How does an antibody grip a surface where greasy rings and charged side chains lie side by side? Our target, an acylphosphatase from Actinomycetota, poses that problem. It offers a helical stretch with two tryptophans, W28 and W29, among arginines and a glutamate, next to a glycine-rich loop that presents mostly backbone. A binder has to cover the rings without leaving polar groups stranded.

Here is the target: MTGPGPRRDEARLSAWVHGHVQGVGFRWWTRARALELGLTGFASNRPDGRVHVVAQGSREACEKLLELLRSGETPGSVDKVIADWAEPDATMTGFSER

And here is the starting antibody Fv: VH: QVQLQESGPGLVKPSETLSLTCTVSGGSISSDDVNWGWIRQPPGKGLEWIGSIYGIDSPYYNPSLKSRVTISVDTSKNQFSLKMNSMTAADTAVYYCARQTELEIEDSDGYSPSAFDYWGQGTLVTVSS VL: QSALTQPPSVSGAPGQRVAISCTGSSAFNSLGQEFHWYQQLPRTAPKLLIYGNSNRPSGVPDRFSGSQSGTSASLVITGLQPEDEADYFCQSILARPLIRVFGTGTKVTVL

This is the structural model for those sequences.
């Protein structure tokens, strides 16, 4: 039996990814992993060369995505990931590349 | 506009090291949005990805070849290179260099990361004693 | 050896439709799995024909179309022309680890 308690378990990850991560398929890779984990959000190239990853879903799924971003398995090369946690946004759907 | 040209020896002896260079013209090898790869094709057969390099220092390789392959970039010459150790007759092939880029997907939320959009003309490397 | 299997050859008369399958093993089951297609005319380098399953680069005629379903992809050529006689390769990517995989190739013969 699965009980509905969606808001209690939901978390929002805001991750700032530093490295050679633009133009390398990083957003595509991140979106694929997020969708496999059932996460909503986006991965956005920033003008300063970083990628901003916002992911929303269960805390466990968001933490798994964060592990993947730091795993060395991504396209390009990740130097560091600065992660913050925030309140979920109930209107977020899908996972997009920006 | 962007053009790639392979150069290097056409004949290599068994057990020796292949060294090929790809010269890029009509664009910078250091451009942020592009990456570089090597692909080979044995005569009459299909294509095999050897490896690629992100930027100037982040190579990644086909696991079946990884132990004997090195890809590197020389920005001052606008070139990237392939070294492959311990060559055998099975390594006889046409070797291509190619450019990789993210391509916008018109009807979707994203970019396609993995296509090779420009290729060199290829160079035949024969491994023979 | 490749995990993307294509028929060795297909043929058609000018004006006809041909289809080329690219059958992936179960490893090609990622959400967002993408397939690309390359045309290789005799004694030339491959040329990008279709990317991201169904997108055509500038200069590729609309008689070439691609699609994806599950772990597999298809390239369709309508209105077959004599200059379409070439080898066609699909390509996809495995993400963990990152591996670029080409299909076994299909020779298209125009009768």
């Amino acid at each position: 039996m699965t009980g509905p308690g969606p808001r209690r378990d939901e978390a929002r990850l805001s991750a700032w990814v530093h490295g050679h991560v633009q133009g390398v398929g990083f957003r595509w890779w991140t979106r694929a992993r997020a969708l496999e984990l059932g996460l909503t959000g986006f991965a956005s190239n920033r003008p300063d060369g970083r990628v901003h990853v916002v992911a929303q879903g269960s805390r466990e799924a968001c933490e798994k995505l964060l592990e993947l971003l730091r795993s060395g398995e991504t396209p390009g090369s990740v130097d560091k990931v600065i992660a913050d946690w925030a309140e979920p946004d109930a209107t977020m759907t899908g996972f997009s590349e920006r | 506009q962007v053009q790639l040209q392979e150069s290097g020896p056409g004949l290599v002896k068994p057990s020796e090291t292949l060294s090929l260079t790809c010269t890029v013209s009509g664009g910078s090898i250091s451009s942020d949005d592009v990456n570089w790869g090597w692909i080979r094709q044995p005569p009459g057969k299909g294509l095999e990805w050897i490896g690629s390099i992100y930027g100037i220092d982040s190579p990644y390789y086909n696991p079946s070849l990884k132990s004997r392959v090195t890809i590197s970039v020389d920005t001052s010459k606008n070139q990237f290179s392939l070294k492959m150790n311990s060559m055998t007759a099975a390594d006889t092939a046409v070797y291509y260099c190619a450019r990789q880029t993210e391509l916008e997907i018109e009807d979707s939320d994203g970019y396609s990361p993995s296509a090779f959009d420009y290729w060199g003309q290829g160079t035949l490397v024969t491994v023979s004693s | 050896q490749s995990a993307l299997t294509q028929p060795p050859s297909v043929s058609g008369a000018p004006g006809q439709r041909v289809a080329i399958s690219c059958t992936g093993s179960s490893a090609f089951n990622s959400l967002g799995q993408e397939f690309h297609w390359y045309q290789q005319l005799p004694r030339t380098a491959p040329k990008l024909l279709i990317y991201g399953n169904s997108n055509r680069p500038s200069g590729v005629p609309d008689r070439f179309s691609g699609s994806q379903s599950g772990t597999s992809a298809s390239l369709v050529i309508t209105g077959l022309q004599p200059e379409d006689e070439a080898d066609y390769f699909c390509q996809s990517i495995l993400a963990r680890p990152l591996i670029r995989v080409f299909g076994t190739g299909t020779k298209v013969t125009v009768l």

Every structure and outcome we will look at is computed, and none is measured. Numbering runs sequentially along each chain. Antibody residues carry the label VH or VL, and each trial is compared with the parent sequence, meaning the best design so far.

We begin with VL R96→P, which is predicted to destabilize the complex severely. The arginine in CDR-L3 forms a salt bridge with target E73. Proline has no charge and constrains the backbone, and either change could explain why no reliable binding arrangement emerges. We keep the parent sequence.

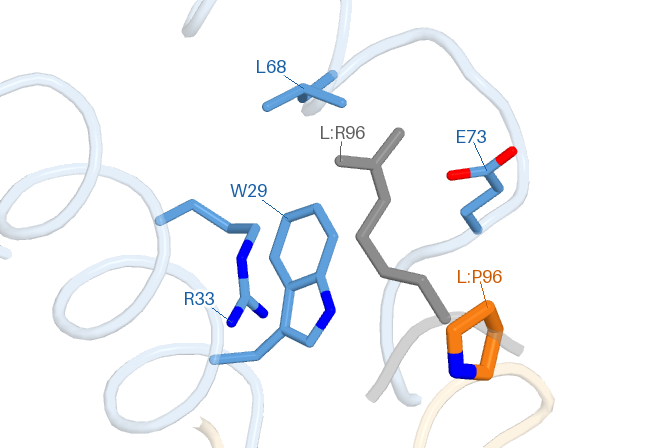
VL R96→P near target W29, R33 and E73, with the old side chain gray, the new one orange and the target's residues blue. Here and below, any dashes link polar atoms that lie close in one sampled model; some don't hold up in repeat predictions, and the text doesn't count them.

For VH D33→S, the predicted effect is strongly negative, and the swap is dropped. This CDR-H1 aspartate only brushes target G23, yet with serine the antibody cannot be placed with confidence. So faint a contact does not explain the result.

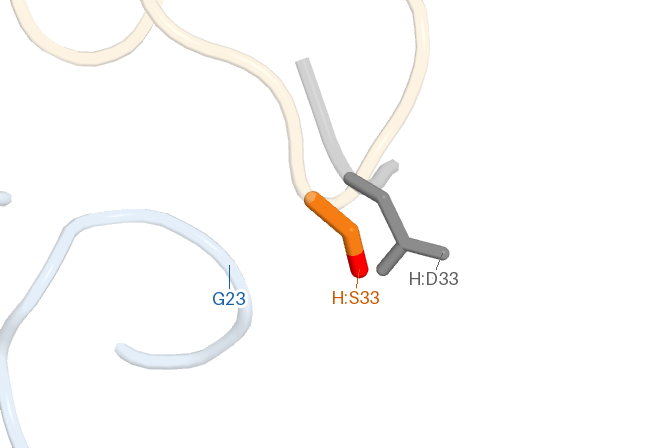
VH D33→S beside target G23.

VL E34→G is predicted to bind far worse and is set aside. The glutamate hardly reaches target W28, but without it the binding mode becomes uncertain. Perhaps glycine loosens CDR-L1, though the contacts cannot tell us.

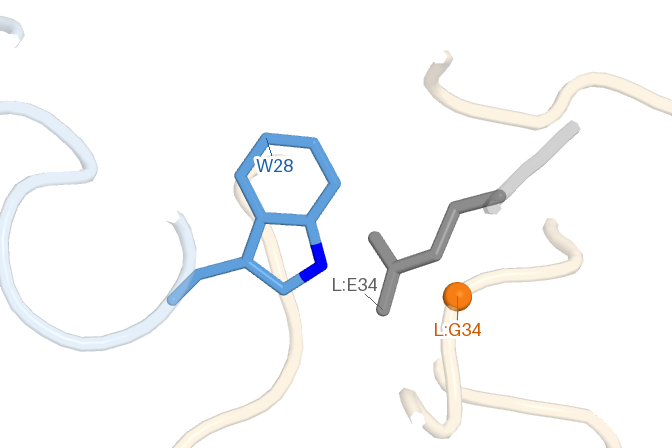
VL E34→G beside target W28.

Next comes VH Y54→T / VL S30→T, with a large negative predicted effect. The CDR-H2 tyrosine lies against target V24, P75 and G76, while the serine just grazes target R33 and E36. Threonine probably cannot replace that broad ring, but with two swaps and no dependable structure we cannot assign blame. Neither is kept.

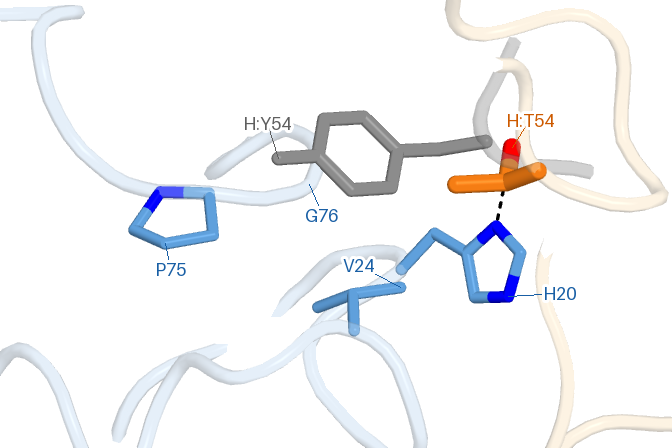
VH Y54→T with target H20, V24, P75 and G76.

VL L31→I is predicted to leave stability about unchanged. Both isomers rest against target L35 and E36, so this spot seems to accept either branching pattern. The parent sequence keeps leucine.

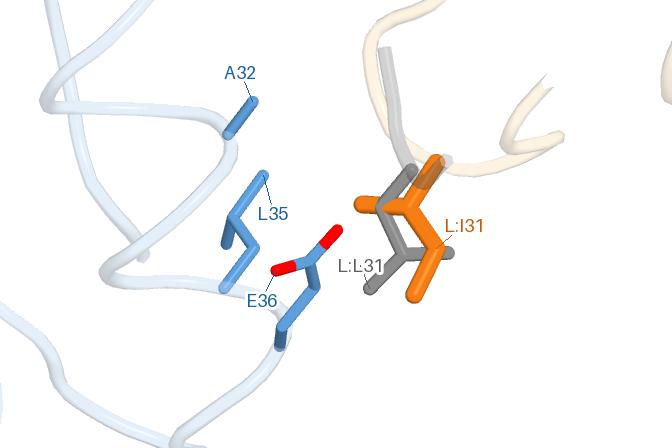
VL L31→I with target A32, L35 and E36.

With VH G55→S / VL L31→R, predicted binding is much worse, and we discard the pair. The glycine sits at the fringe of target H20, and the leucine covers target L35 and E36. Arginine may suit that partly greasy patch poorly, or serine may strain CDR-H2. The modelled complex is too uncertain to say.

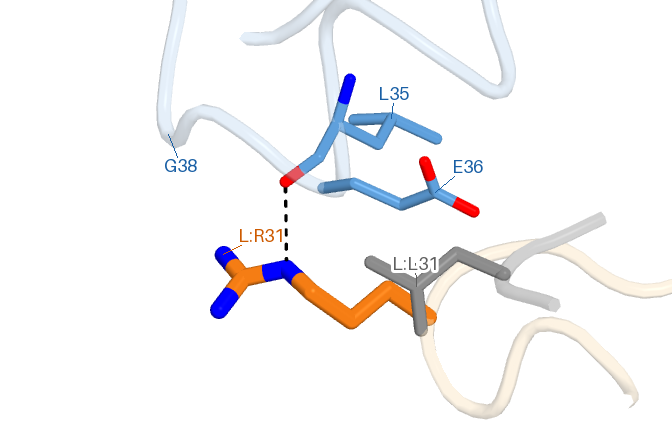
VL L31→R with target L35, E36 and G38.

The combination VH G55→Y / VH D109→N / VL A95→W is predicted to destabilize the complex greatly. In the parent sequence, which stays, VH D109 pairs backbone to backbone with target E97, and VL A95 hydrogen-bonds through backbone to target W29. Two large rings now replace tiny residues, so crowding is plausible, but there is no trustworthy structure to check.

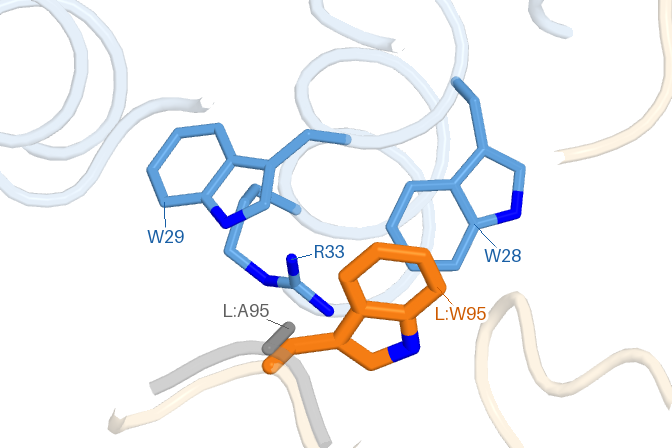
VL A95→W, overlaid on the parent's pose, with target W28, W29 and R33.

VH P113→Q / VL A95→V is also predicted to bind far worse and is left behind. The CDR-H3 proline lies against target W28, and the alanine meets target W29. Glutamine may give up a good ring-to-ring fit, and valine branches close to a hydrogen-bonded backbone. No clear docking remains to separate these possibilities.

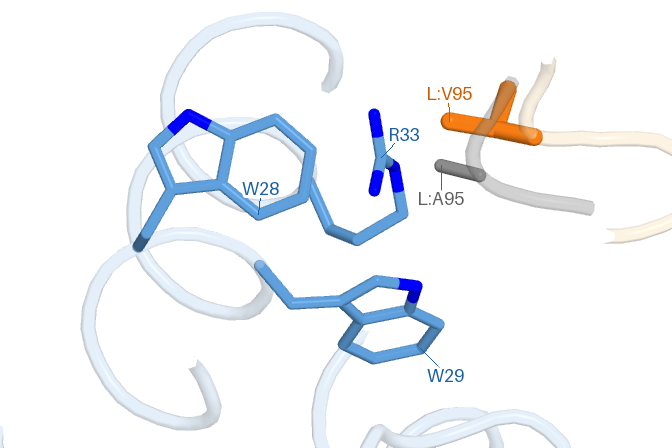
VL A95→V, overlaid on the parent's pose, with target W28, W29 and R33.

For VH E102→K / VH Y111→R / VL G32→A, the predicted effect is heavily negative. VH E102 makes a salt bridge with target R27 and a hydrogen bond to the backbone of target G25. VH Y111 leans on the same arginine, and the backbone of VL G32 bonds to target W28. The variant finds no convincing placement, plausibly because two new positive charges face target R27. We retain none of it.

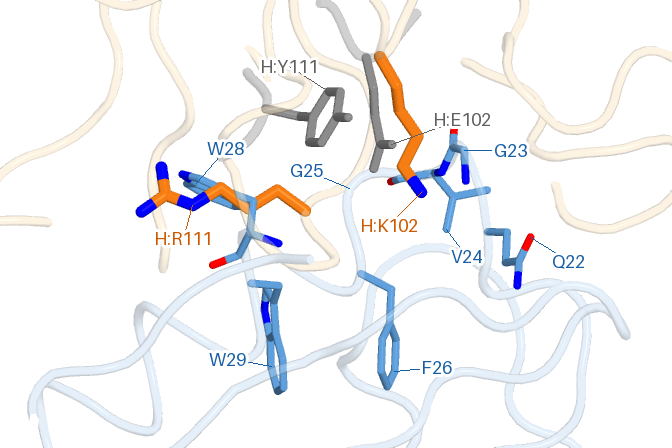
VH E102→K / VH Y111→R, overlaid on the parent's pose, with target Q22 through F26, W28 and W29.

VH G110→K / VL A95→L is predicted to stabilize the complex, and becomes the parent sequence. Leucine trades the hydrogen bond with target W29 for nonpolar contact with target W28 and A32. Where glycine skimmed target E97, lysine lies along target R31, despite their like charges. Meanwhile VL R96 switches its salt bridge from target E73 to E36, and VL L98 reaches target W29. Better coverage of the helix may be the reason, though this trial cannot divide the credit.

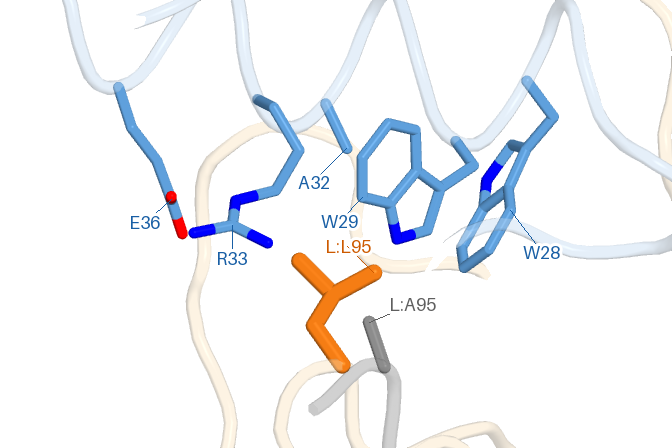
VL A95→L with target W28, W29, A32, R33 and E36.

VH D32→E / VL L31→H / VL L95→Y is predicted to bind much worse, so the parent sequence stands. The aspartate only skirts the target's loop, whereas the leucines contact target L35, W28 and A32. More polar, rigid rings may fit those surfaces badly, but the new contacts cannot be reliably modelled.

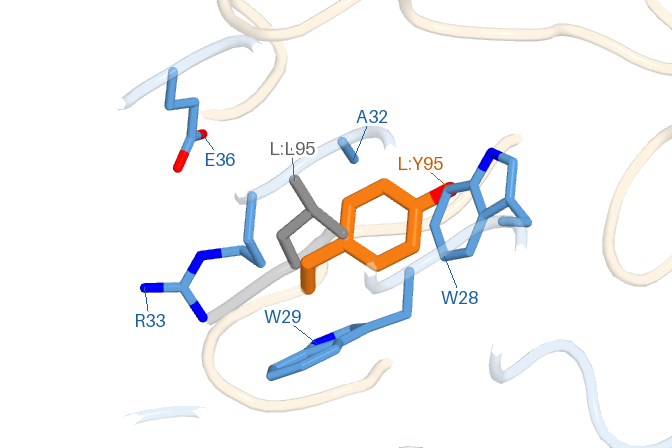
VL L95→Y, overlaid on the parent's pose, with target W28, W29, A32, R33 and E36.

The predicted effect of VL L31→P / VL G32→A / VL L98→Y is positive, and all three go forward. Proline keeps the contact with target L35 and adds E36. Alanine preserves the backbone hydrogen bond to target W28 while nestling against target W28 and A32. Tyrosine keeps target P75 but moves from W29 to W28, and VL L95 picks up target W29. The helix appears more snugly enclosed, though no single swap is isolated. Notice that VL G32→A also appeared with the two added positive charges, which casts more suspicion on them.

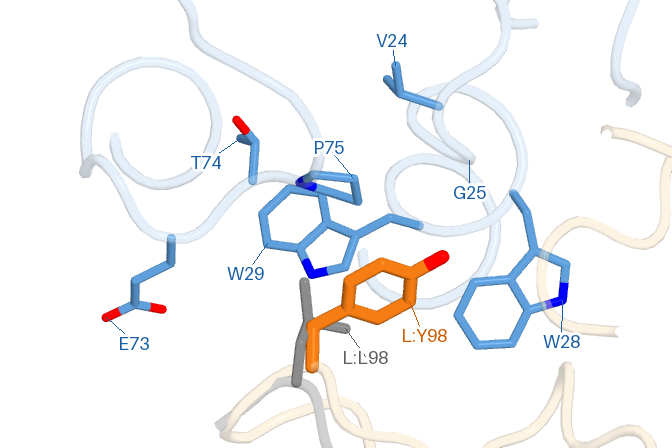
VL L98→Y with target V24, G25, W28, W29 and P75.

With VH D32→N, the antibody is predicted to bind better, and we adopt the swap. Aspartate has only glancing contact with target Q22 and G23, and asparagine merely adds a brush with target H20. Shedding a charge near the interface might help, but the contacts offer no clear explanation.

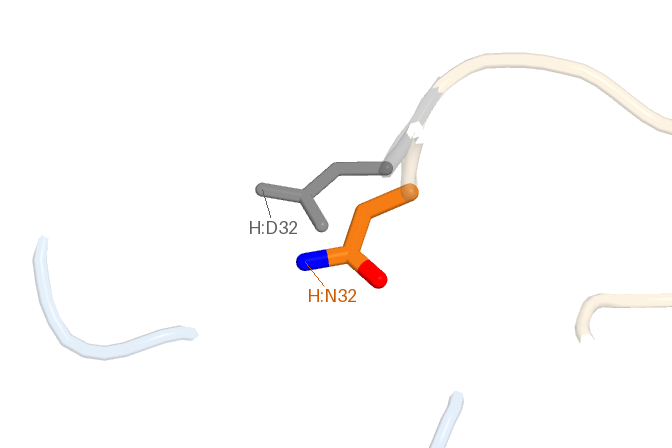
VH D32→N, with no target residue close enough to be drawn.

VH D33→N / VL R96→P is predicted to destabilize the complex sharply and is rejected. Asparagine stays peripheral, near target Q22 and G23. Proline escapes the arginine's like-charge encounter with target R33, but forfeits the salt bridge to E36 and makes no lasting contact. Its neighbor VL L95 loses target W29, A32 and R33, suggesting that CDR-L3 pulls away. Still, both positions were sensitive on their own earlier, so both swaps may contribute.

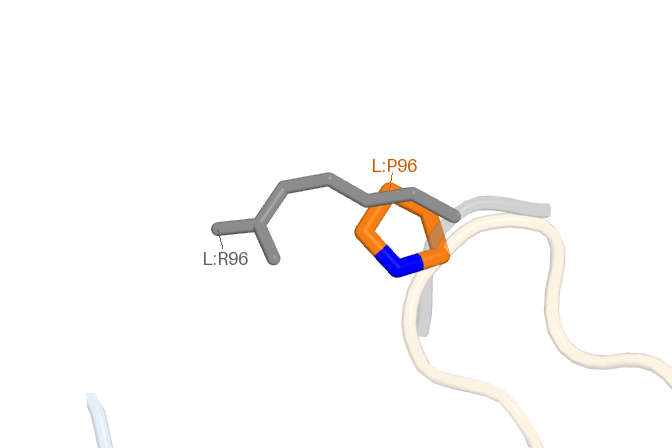
VL R96→P, with the old binder overlaid on the new pose and no target residue close enough to be drawn.

For VH D109→Q, the predicted effect is essentially neutral. Either residue rests on target S96 and pairs with the backbone of target E97, a bond that needs no particular side chain. Aspartate stays.

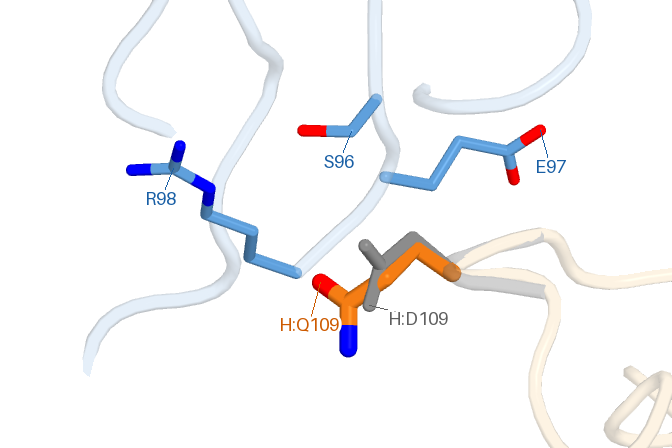
VH D109→Q with target S96, E97 and R98.

The reversion VH K110→G is predicted to bind worse, so lysine remains. Glycine gives up target R31 and only skims E97. Next door, VH D109 loses its hold on target S96 and E97, and VH Y111 no longer rests against E97. This isolates a contribution from lysine, which probably steadies CDR-H3 against the target's strand enough to outweigh any repulsion.

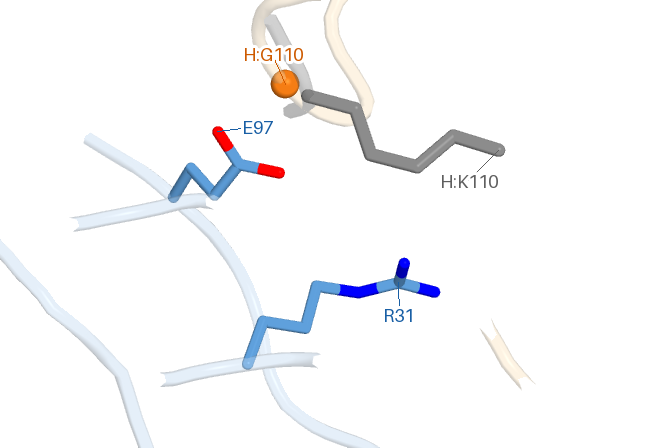
VH K110→G with target R31 and E97.

VL I93→M has a negative predicted effect and is not kept. Both side chains contact target W28, but with methionine, VL Y98 loses a hydrogen bond to the backbone of target V24. The stiffer, branched isoleucine may hold CDR-L3 in better register.

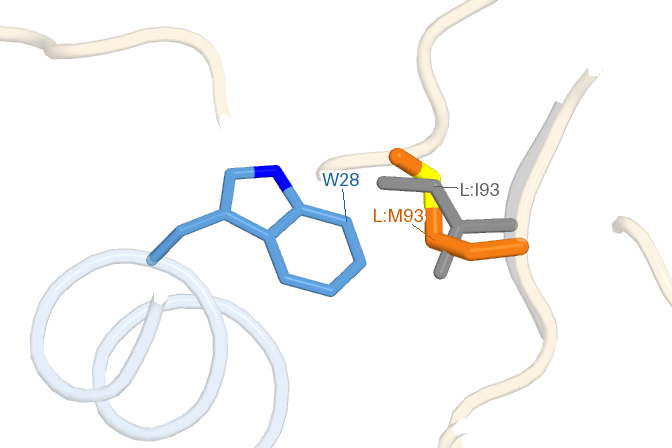
VL I93→M beside target W28.

The best design overall therefore carries VH D32→N / VH G110→K / VL L31→P / VL G32→A / VL A95→L / VL L98→Y. It is predicted to bind far better than the start, with a confidently modelled interface.

Here is its sequence: VH: QVQLQESGPGLVKPSETLSLTCTVSGGSISSNDVNWGWIRQPPGKGLEWIGSIYGIDSPYYNPSLKSRVTISVDTSKNQFSLKMNSMTAADTAVYYCARQTELEIEDSDKYSPSAFDYWGQGTLVTVSS VL: QSALTQPPSVSGAPGQRVAISCTGSSAFNSPAQEFHWYQQLPRTAPKLLIYGNSNRPSGVPDRFSGSQSGTSASLVITGLQPEDEADYFCQSILLRPYIRVFGTGTKVTVL

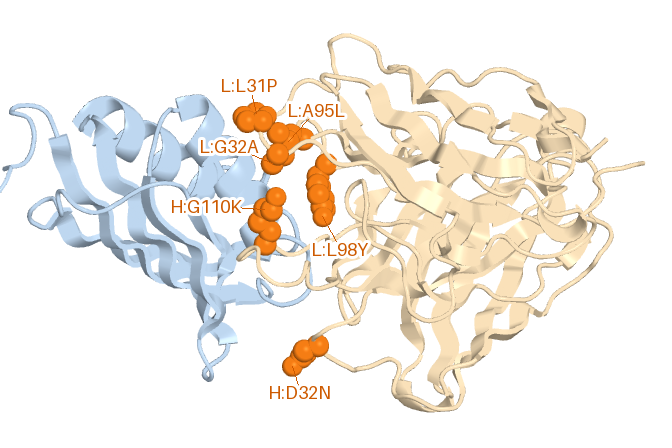
The whole final complex, with the target pale blue, the binder pale orange and side chains that differ from the start as orange spheres.

So what does this target want? The predictions favor enclosing target W28 and its helix with well-fitted, largely nonpolar side chains: proline at VH 113 and VL 31, alanine at VL 32, isoleucine at VL 93, leucine at VL 95 and tyrosine at VL 98. VH Y54 covers target V24, P75 and G76, while VH N35 hydrogen-bonds to the backbone of target G23.

Around that core, they favor an acid at VH 102 facing target R27, with VH Y111 alongside, and arginine at VL 96 facing target E36. Lysine at VH 110 appears to support the backbone pairing of VH 109 with target E97, and asparagine is preferred to aspartate at VH 32.

They argue against proline at VL 96 and methionine at VL 93 and, less certainly because those swaps came in groups, against positive charges facing target R27 or aromatic rings at VL 95. They also favor leaving VH D33 and VL E34 alone, since even a residue that hardly meets the target can matter greatly to predicted binding.